Scientist: What sort of surface does the binder cover? The target is a WYL domain-containing protein from Betaproteobacteria, possibly just one domain of it, and the binder is a nanobody.

Target: MQVIKEAIKNKQTLMICYKGLPRIIEAHVYGANSAGQEFVRGYQIGGASCTDEVGWKLLDVRKIQAVTIIPDQHFAKPRQGYVRNDPAITTVYAQV

Starting nanobody: EVQLVESGGGLVQAGGSLRLSCVASGIIIGTQIDAWYRQPPGNERDWVATIYGGVTIGADSVKGRFTVSRDNAKNTLYLQMNSLEPEDTATYYCWDLKRKIWGQGTLVTVSS

Structure prediction before any mutation:
Amino acid sequence: MQVIKEAIKNKQTLMICYKGLPRIIEAHVYGANSAGQEFVRGYQIGGASCTDEVGWKLLDVRKIQAVTIIPDQHFAKPRQGYVRNDPAITTVYAQV
Amino acid sequence: EVQLVESGGGLVQAGGSLRLSCVASGIIIGTQIDAWYRQPPGNERDWVATIYGGVTIGADSVKGRFTVSRDNAKNTLYLQMNSLEPEDTATYYCWDLKRKIWGQGTLVTVSS
């Protein structure tokens, strides 16, 4: 998931297809839990989801079907509610 | 009331091309995420491709062969399908994410 690491490093907005639904995501953390399962903690600003459309999401990397960086779209600083040391992600590969 | 109308489907031989259109009747406000899905006979509806702000993303099975585009002045979403294969046979739907509405579908049949 090199694209996700790059987007986190540069605070670039992602367009993804997750479980068949398009989403626009500000990815903040990419890493793994204690069992080695990989996740992305991101703030959804657009698109669809099974829960609230806007807000914090924990995305299972295995269910991401496609991902691309949206050119020239950045977020300036972490979204409100961002928590470093996310208990769902115990091994961090990249974070904002 | 807003309706989505797909057109451009039909019978085409393998290796051929088709261009599908999806026209929205009425005023579409507030969404820039548009998508194509398809439902092969006897199967579930699958995601094909999405466009947002001029940026596109597509399923691996159609990458390099299908191109999604949008003409905002005509409120029209397009799907250009090239190098068609029999496995592309399906009813194709456009999707308005904000209103959560589907079009009625247009059937594409690809013969060998």

Colleague: It covers a largely nonpolar patch of strands and adjoining loops. The structures and outcomes I describe are all computed, and none is measured. Numbering runs sequentially along each chain, without an antibody scheme.

The binder's CDR2 residues Tyr52, Val55 and Ile57 gather around target Met15, while its Ile33 and Thr50 rest on target Pro22. From the framework, Trp47 lies against target Cys17 and Ala66, and Tyr37 hydrogen-bonds to the backbone of target Gly20. CDR3 reaches the target's Gly47, Ala48 and Glu53.

Scientist: Is predicted binding worse or better with L97Y, in CDR3?

Colleague: Worse. The binder's Leu97 sits against target Gly47 and Ala48, whereas tyrosine meets Gly46 and Gly47 and leaves Ala48. These small residues expose much of the target's backbone, and a long, rigid ring may fit there less well. The starting design remains the current lead.

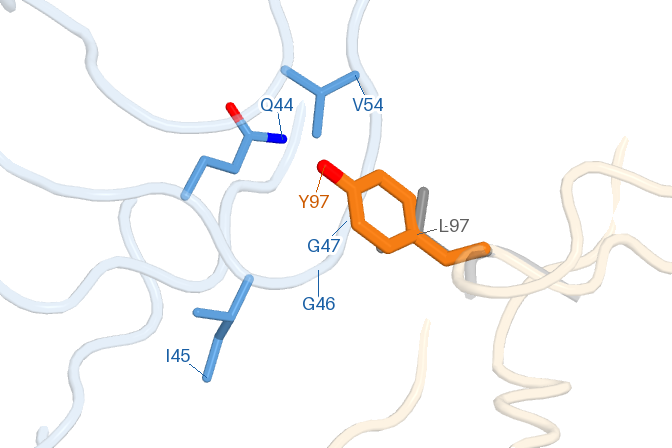
L97Y near target Gly46 and Gly47, with the old binder laid onto the new pose, the old side chain gray, the new one orange and target residues blue. These views use one predicted model apiece and draw its polar contacts as dashes; the text follows the consensus of the predictions, so the two can differ.

Scientist: If K100R were made, also in CDR3, would you expect a stronger or weaker binder?

Colleague: Neither; it is predicted to be comparable. Lysine and arginine both form a salt bridge with target Glu53, so either positive group seems to serve. The current lead keeps Lys100.

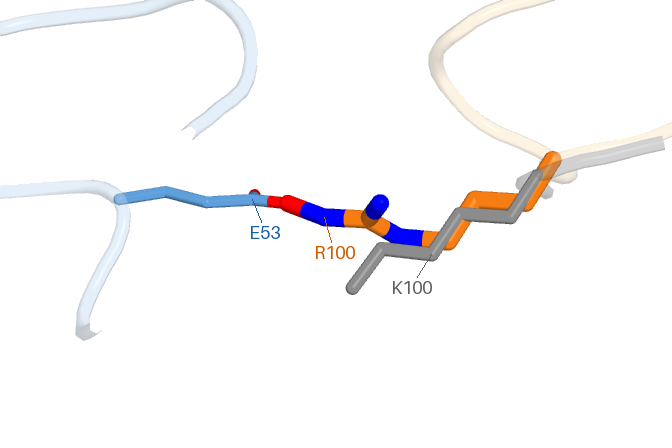
K100R beside target Glu53.

Scientist: Will Y52V/V55I, both in CDR2, let the binder engage the target more strongly?

Colleague: No, far less strongly, by prediction. In the current lead, Tyr52 covers target Met15, Ile24 and Ile70, and Val55 touches Met15 and Pro71. The variant has no reliable placement on the target, so I can't describe its contacts. Replacing a broad ring with valine while enlarging a neighbor may spoil the fit, but neither edit can be blamed alone. Both are dropped.

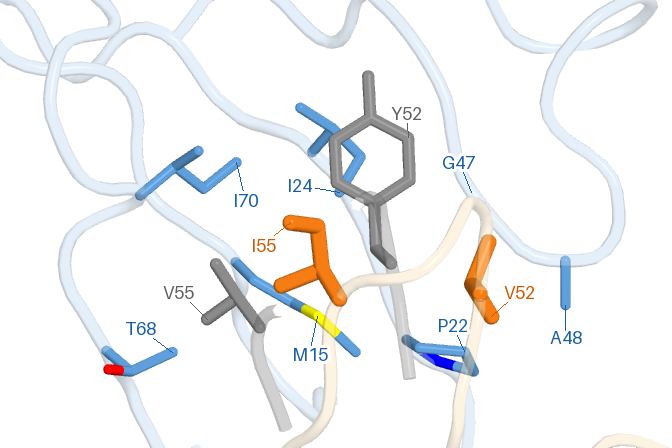
Y52V/V55I with target residues including Met15, Ile24 and Ile70.

Scientist: How does L97D affect the modelled affinity?

Colleague: Affinity decreases. Where leucine lies against target Gly47 and Ala48, aspartate only grazes Gly46 and Gly47, and the binder shifts. Its Trp47 gains target Pro22 and its Val55 gains Thr68, but its Ile33 leaves Pro22 and Ile24, and the hydrogen bond from its Tyr37 disappears. A short, charged side chain probably cannot replace the nonpolar contact that helps seat the binder. Leu97 stays.

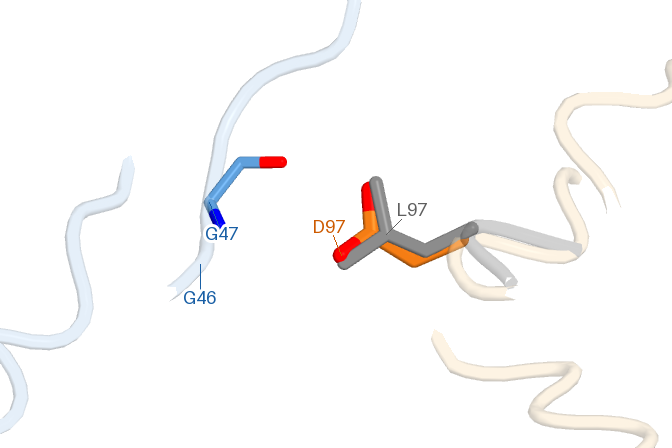
L97D near target Gly46 and Gly47, with the old binder laid onto the new pose.

Scientist: Briefly, what do the predictions say about Y52R/L97G and binding?

Colleague: The pair impairs it. Arg52 still reaches target Met15, Ile24 and Ile70, as tyrosine does, but Gly97 has no lasting contact. The binder shifts again, losing the Ile33 contacts and the Tyr37 hydrogen bond, while its Trp47 picks up target Leu21 and Pro22. The resemblance to L97D makes me suspect position 97, though arginine may contribute. Neither edit is kept.

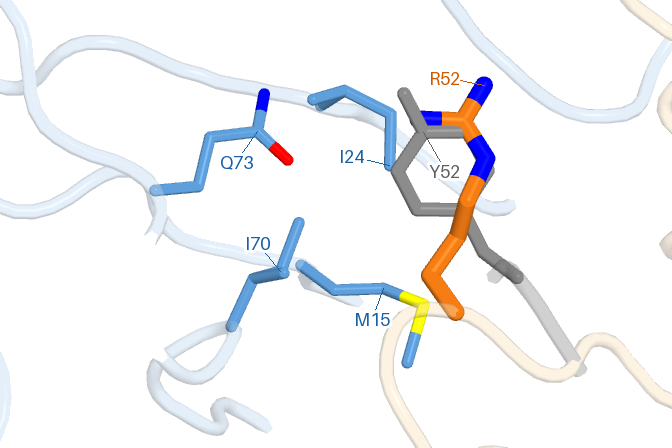
Y52R, from the Y52R/L97G variant, with target Met15, Ile24, Ile70 and Gln73.

Scientist: Does binding come out worse or better in the model with I57L, in CDR2?

Colleague: Better. Isoleucine touches target Met15, Ala66 and Thr68; leucine keeps those and adds Ile16 and Val67. The binder's Trp95 also gains target Pro22. Leucine is the same size but branches farther from the backbone, which probably lets it settle more closely against these strands. This variant becomes the current lead.

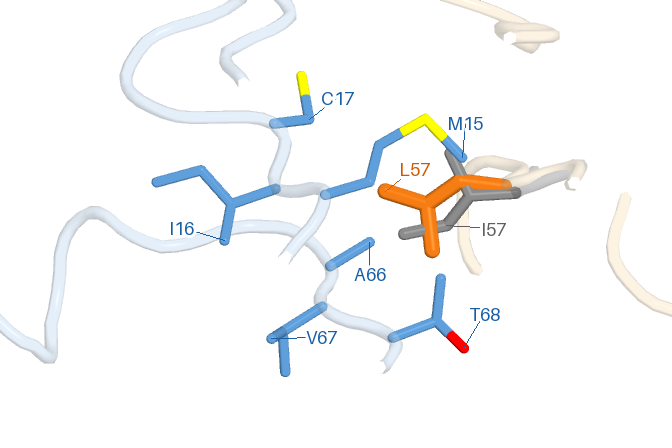
I57L with target Met15, Ile16, Cys17, Ala66, Val67 and Thr68.

Scientist: With I33N in CDR1, would you call the predicted result a stronger or weaker binder?

Colleague: Weaker. Ile33 rests on target Pro22 and Ile24, while asparagine holds no steady contact. CDR3 suffers too: Trp95 loses target Pro22, and Leu97 loses Gly47 and Ala48. A polar amide is a poor partner for those hydrocarbon side chains, and position 33 may also help support CDR3. The current lead keeps Ile33.

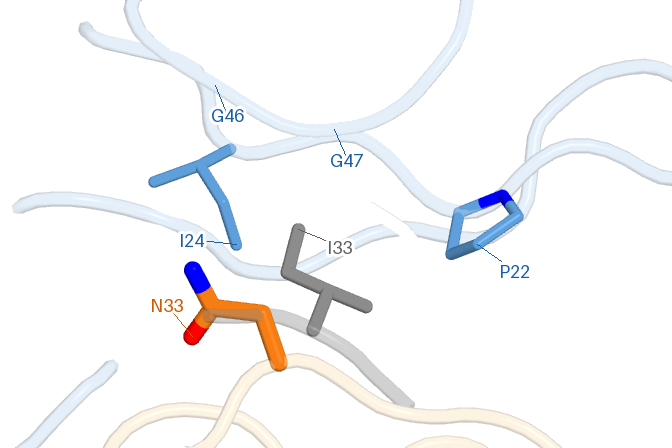
I33N with target Pro22, Ile24, Gly46 and Gly47.

Scientist: Is L97V expected to make the binder engage the target more strongly?

Colleague: Yes, more strongly. In the current lead, Leu97 touches target Pro22, Gly47 and Ala48, and valine touches the same residues. Elsewhere, the binder's Val55 loses target Pro71. The contacts don't explain the gain, although a compact nonpolar side chain may sit more easily so near the target's backbone. L97V joins I57L in the current lead.

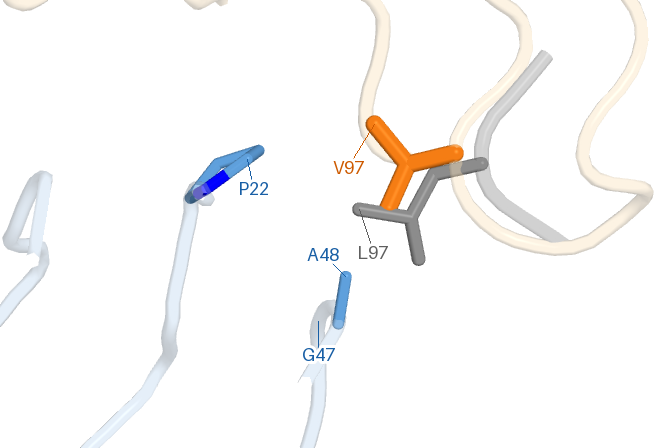
L97V with target Pro22, Gly47 and Ala48.

Scientist: Evaluate the effect of L57F on predicted affinity.

Colleague: Affinity decreases sharply. Phenylalanine keeps all of leucine's partners and adds target Cys17. The binder's Val55 regains target Pro71, while its Trp95 loses Pro22. These changes hardly account for so large a fall. The ring may be too bulky to sit comfortably here, and touching more of the target need not mean fitting it better. Leu57 stays.

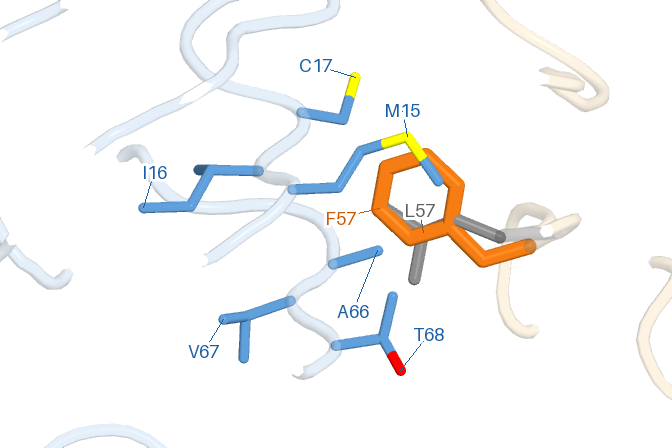
L57F with target Met15, Ile16, Cys17, Ala66, Val67 and Thr68.

Scientist: In short, L57T and computed binding?

Colleague: It impairs it. Threonine still touches target Met15 and forms a hydrogen bond to Thr68, but gives up Ile16, Ala66 and Val67. The new bond apparently doesn't repay the lost nonpolar contact, perhaps because both partners could bond to water anyway. The current lead is unchanged.

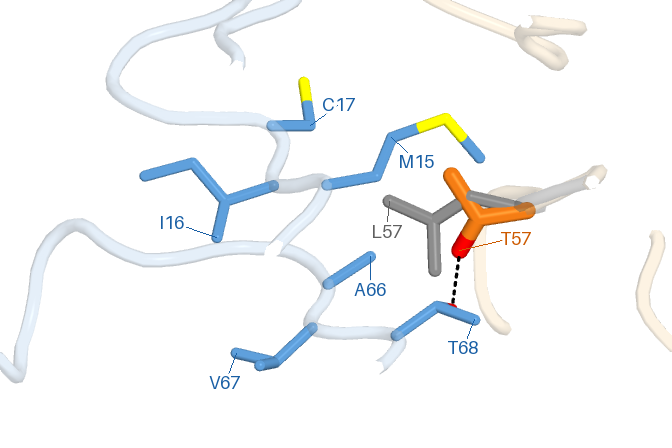
L57T with target residues including Met15, Ala66 and Thr68.

Scientist: Is predicted binding worse or better with V97K?

Colleague: Much worse. Lysine keeps target Gly47 and Ala48 but loses Pro22. The binder's Trp95 also comes away from target Leu21 and Ala48, though its Val55 regains Pro71. A long, charged side chain probably disrupts the close nonpolar fit of CDR3. With aspartate also faring poorly, neither sign of charge looks welcome here. Val97 stays.

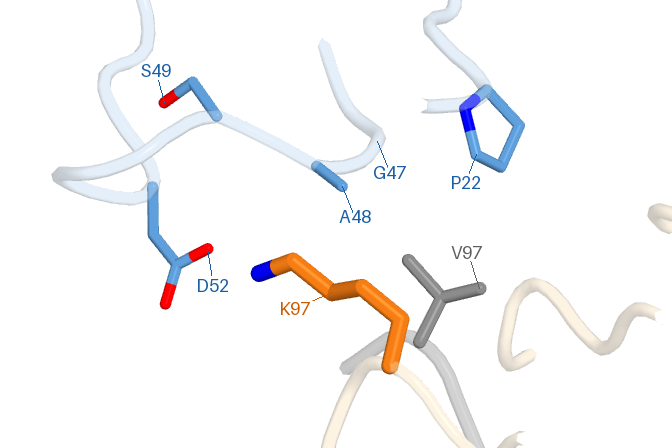
V97K with target residues including Pro22, Gly47 and Ala48.

Scientist: If I33F/G53R were made, in CDR1 and CDR2 respectively, would you expect a stronger or weaker binder?

Colleague: Stronger, in the prediction. Phe33 keeps isoleucine's contacts with target Pro22 and Ile24 and extends to Gly47. Position 53 has no steady target contact as either glycine or arginine. The binder's Val55 regains target Pro71, and its Val97 loses Ala48. An aromatic face suits a proline ring and an exposed glycine, so Phe33 is a plausible cause, but Arg53 could act indirectly and nothing separates them. Both edits enter the current lead.

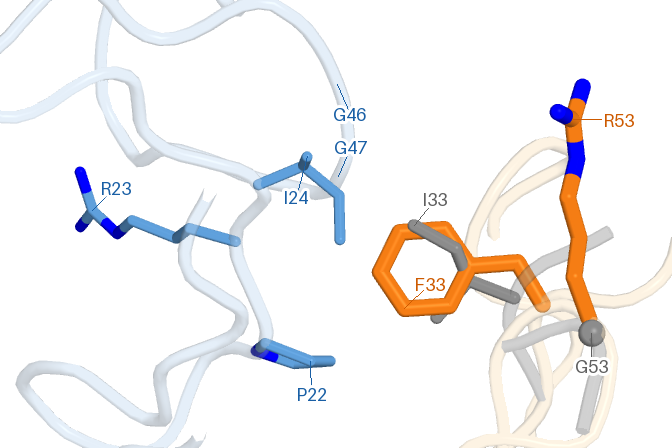
I33F/G53R with target Pro22, Arg23, Ile24, Gly46 and Gly47.

Scientist: Will Y52H give stronger engagement in the model?

Colleague: No, it engages about as strongly. Tyrosine covers target Met15, Ile24 and Ile70, while the smaller histidine ring retains only Ile24. That suggests this position's contacts with Met15 and Ile70 are dispensable in the current lead, which keeps Tyr52.

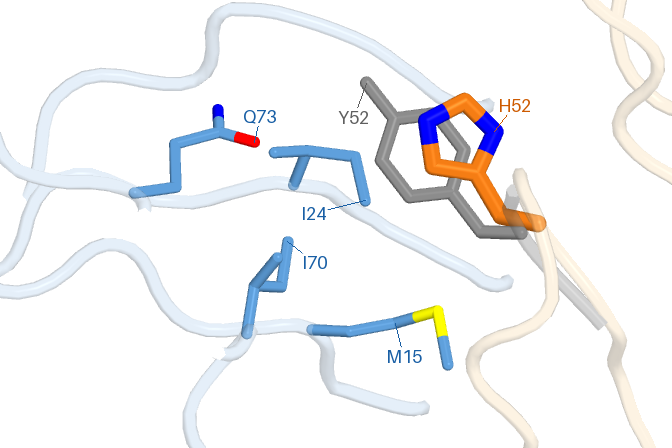
Y52H with target Met15, Ile24, Ile70 and Gln73.

Scientist: What is the predicted effect of F33W/Y52W on affinity?

Colleague: Affinity decreases. Trp33 keeps phenylalanine's partners and spreads onto target Met15, Arg23 and Gly46, while Trp52 holds Ile24 and Ile70 but loses Met15. The binder's Trp47 gains target Gly20 and its Thr50 gains Met15, yet its Trp95 and Val97 both lose Pro22. Two large rings around target Ile24 may crowd the interface and displace CDR3, though I can't apportion the effect. Neither is kept.

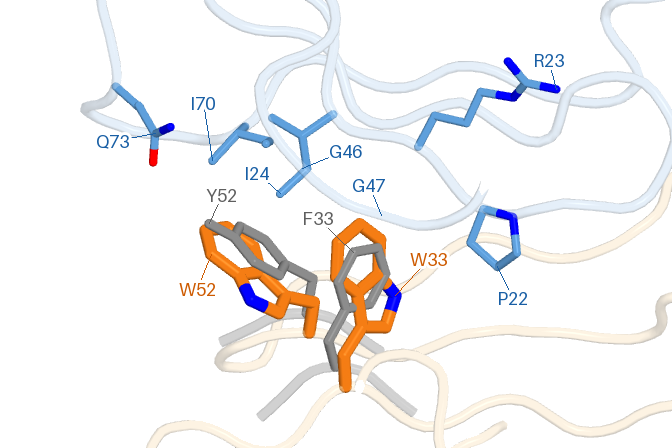
F33W/Y52W with target residues including Pro22, Arg23, Ile24 and Ile70.

Scientist: Briefly, what is expected of F33T/G58L and binding?

Colleague: The pair impairs it. Thr33 keeps target Pro22 but loses Ile24 and Gly47. Position 58, in CDR2, only brushes target Ala66 as either glycine or leucine. The binder's Thr50 gains target Met15 and its Val97 regains Ala48. Lost coverage at position 33 would fit the I33N result, although replacing a flexible glycine could also carry a cost. Both edits are dropped.

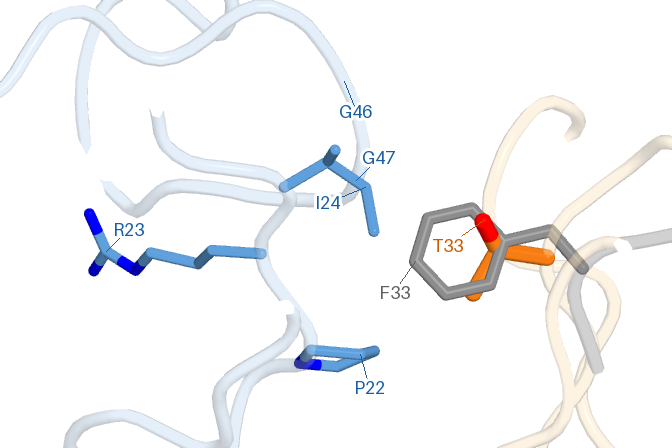
F33T, from the F33T/G58L variant, with target Pro22, Arg23, Ile24, Gly46 and Gly47.

Scientist: Is modelled binding worse or better with L57G?

Colleague: Worse. Without leucine's side chain, the position makes only glancing contact with target Met15 and Thr68 and leaves Ile16, Ala66 and Val67. The binder's Tyr52 and Val55 lose Met15 as well, which suggests that Leu57 helps hold CDR2 against the target. Leucine stays.

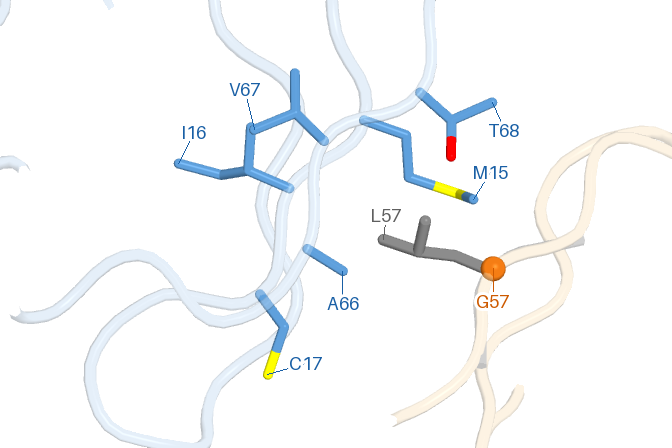
L57G with target residues including Met15, Ala66 and Thr68.

Scientist: Which design comes out best overall?

Colleague: The one carrying I33F/G53R/I57L/L97V. It is predicted to bind far better than the starting nanobody, and its interface is modelled with confidence.

Its sequence is: EVQLVESGGGLVQAGGSLRLSCVASGIIIGTQFDAWYRQPPGNERDWVATIYRGVTLGADSVKGRFTVSRDNAKNTLYLQMNSLEPEDTATYYCWDVKRKIWGQGTLVTVSS

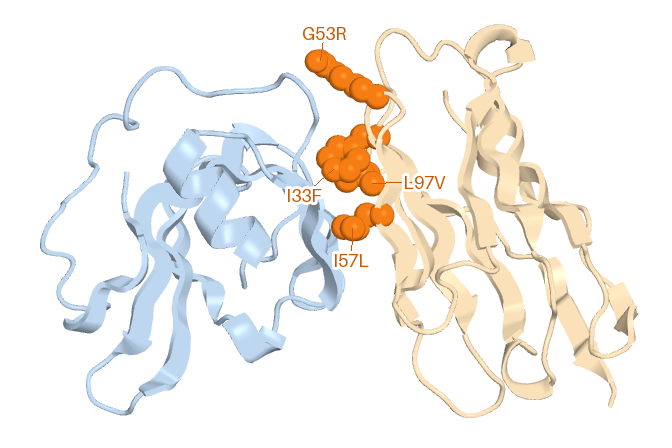
The whole final complex, with the target pale blue, the binder pale orange and the side chains that differ from the start as orange spheres.

Scientist: So what does this target want from a binder?

Colleague: The predictions favor well-fitted nonpolar side chains around target Met15 and Pro22. At binder position 57, they favor leucine, lying across Met15, Ile16 and Ala66 through Thr68. At 97, they favor compact valine against Pro22 and Gly47. At 33, they favor a hydrophobic side chain over Pro22 and Ile24, with phenylalanine doing best, though only seen alongside Arg53.

Position 52 accepts tyrosine or histidine, and 100 accepts lysine or arginine opposite target Glu53. The binder's Tyr37, Trp47, Thr50, Val55 and Trp95 complete the interface, but none is varied alone, so their preferences remain open.

The predictions argue against charge or tyrosine at 97, asparagine at 33, and phenylalanine, threonine or glycine at 57. They also disfavor the paired edits, above all Y52V/V55I, that shrink 33, 52 or 97 or put tryptophan at both 33 and 52. On this surface, they reward a suitable shape more than sheer bulk.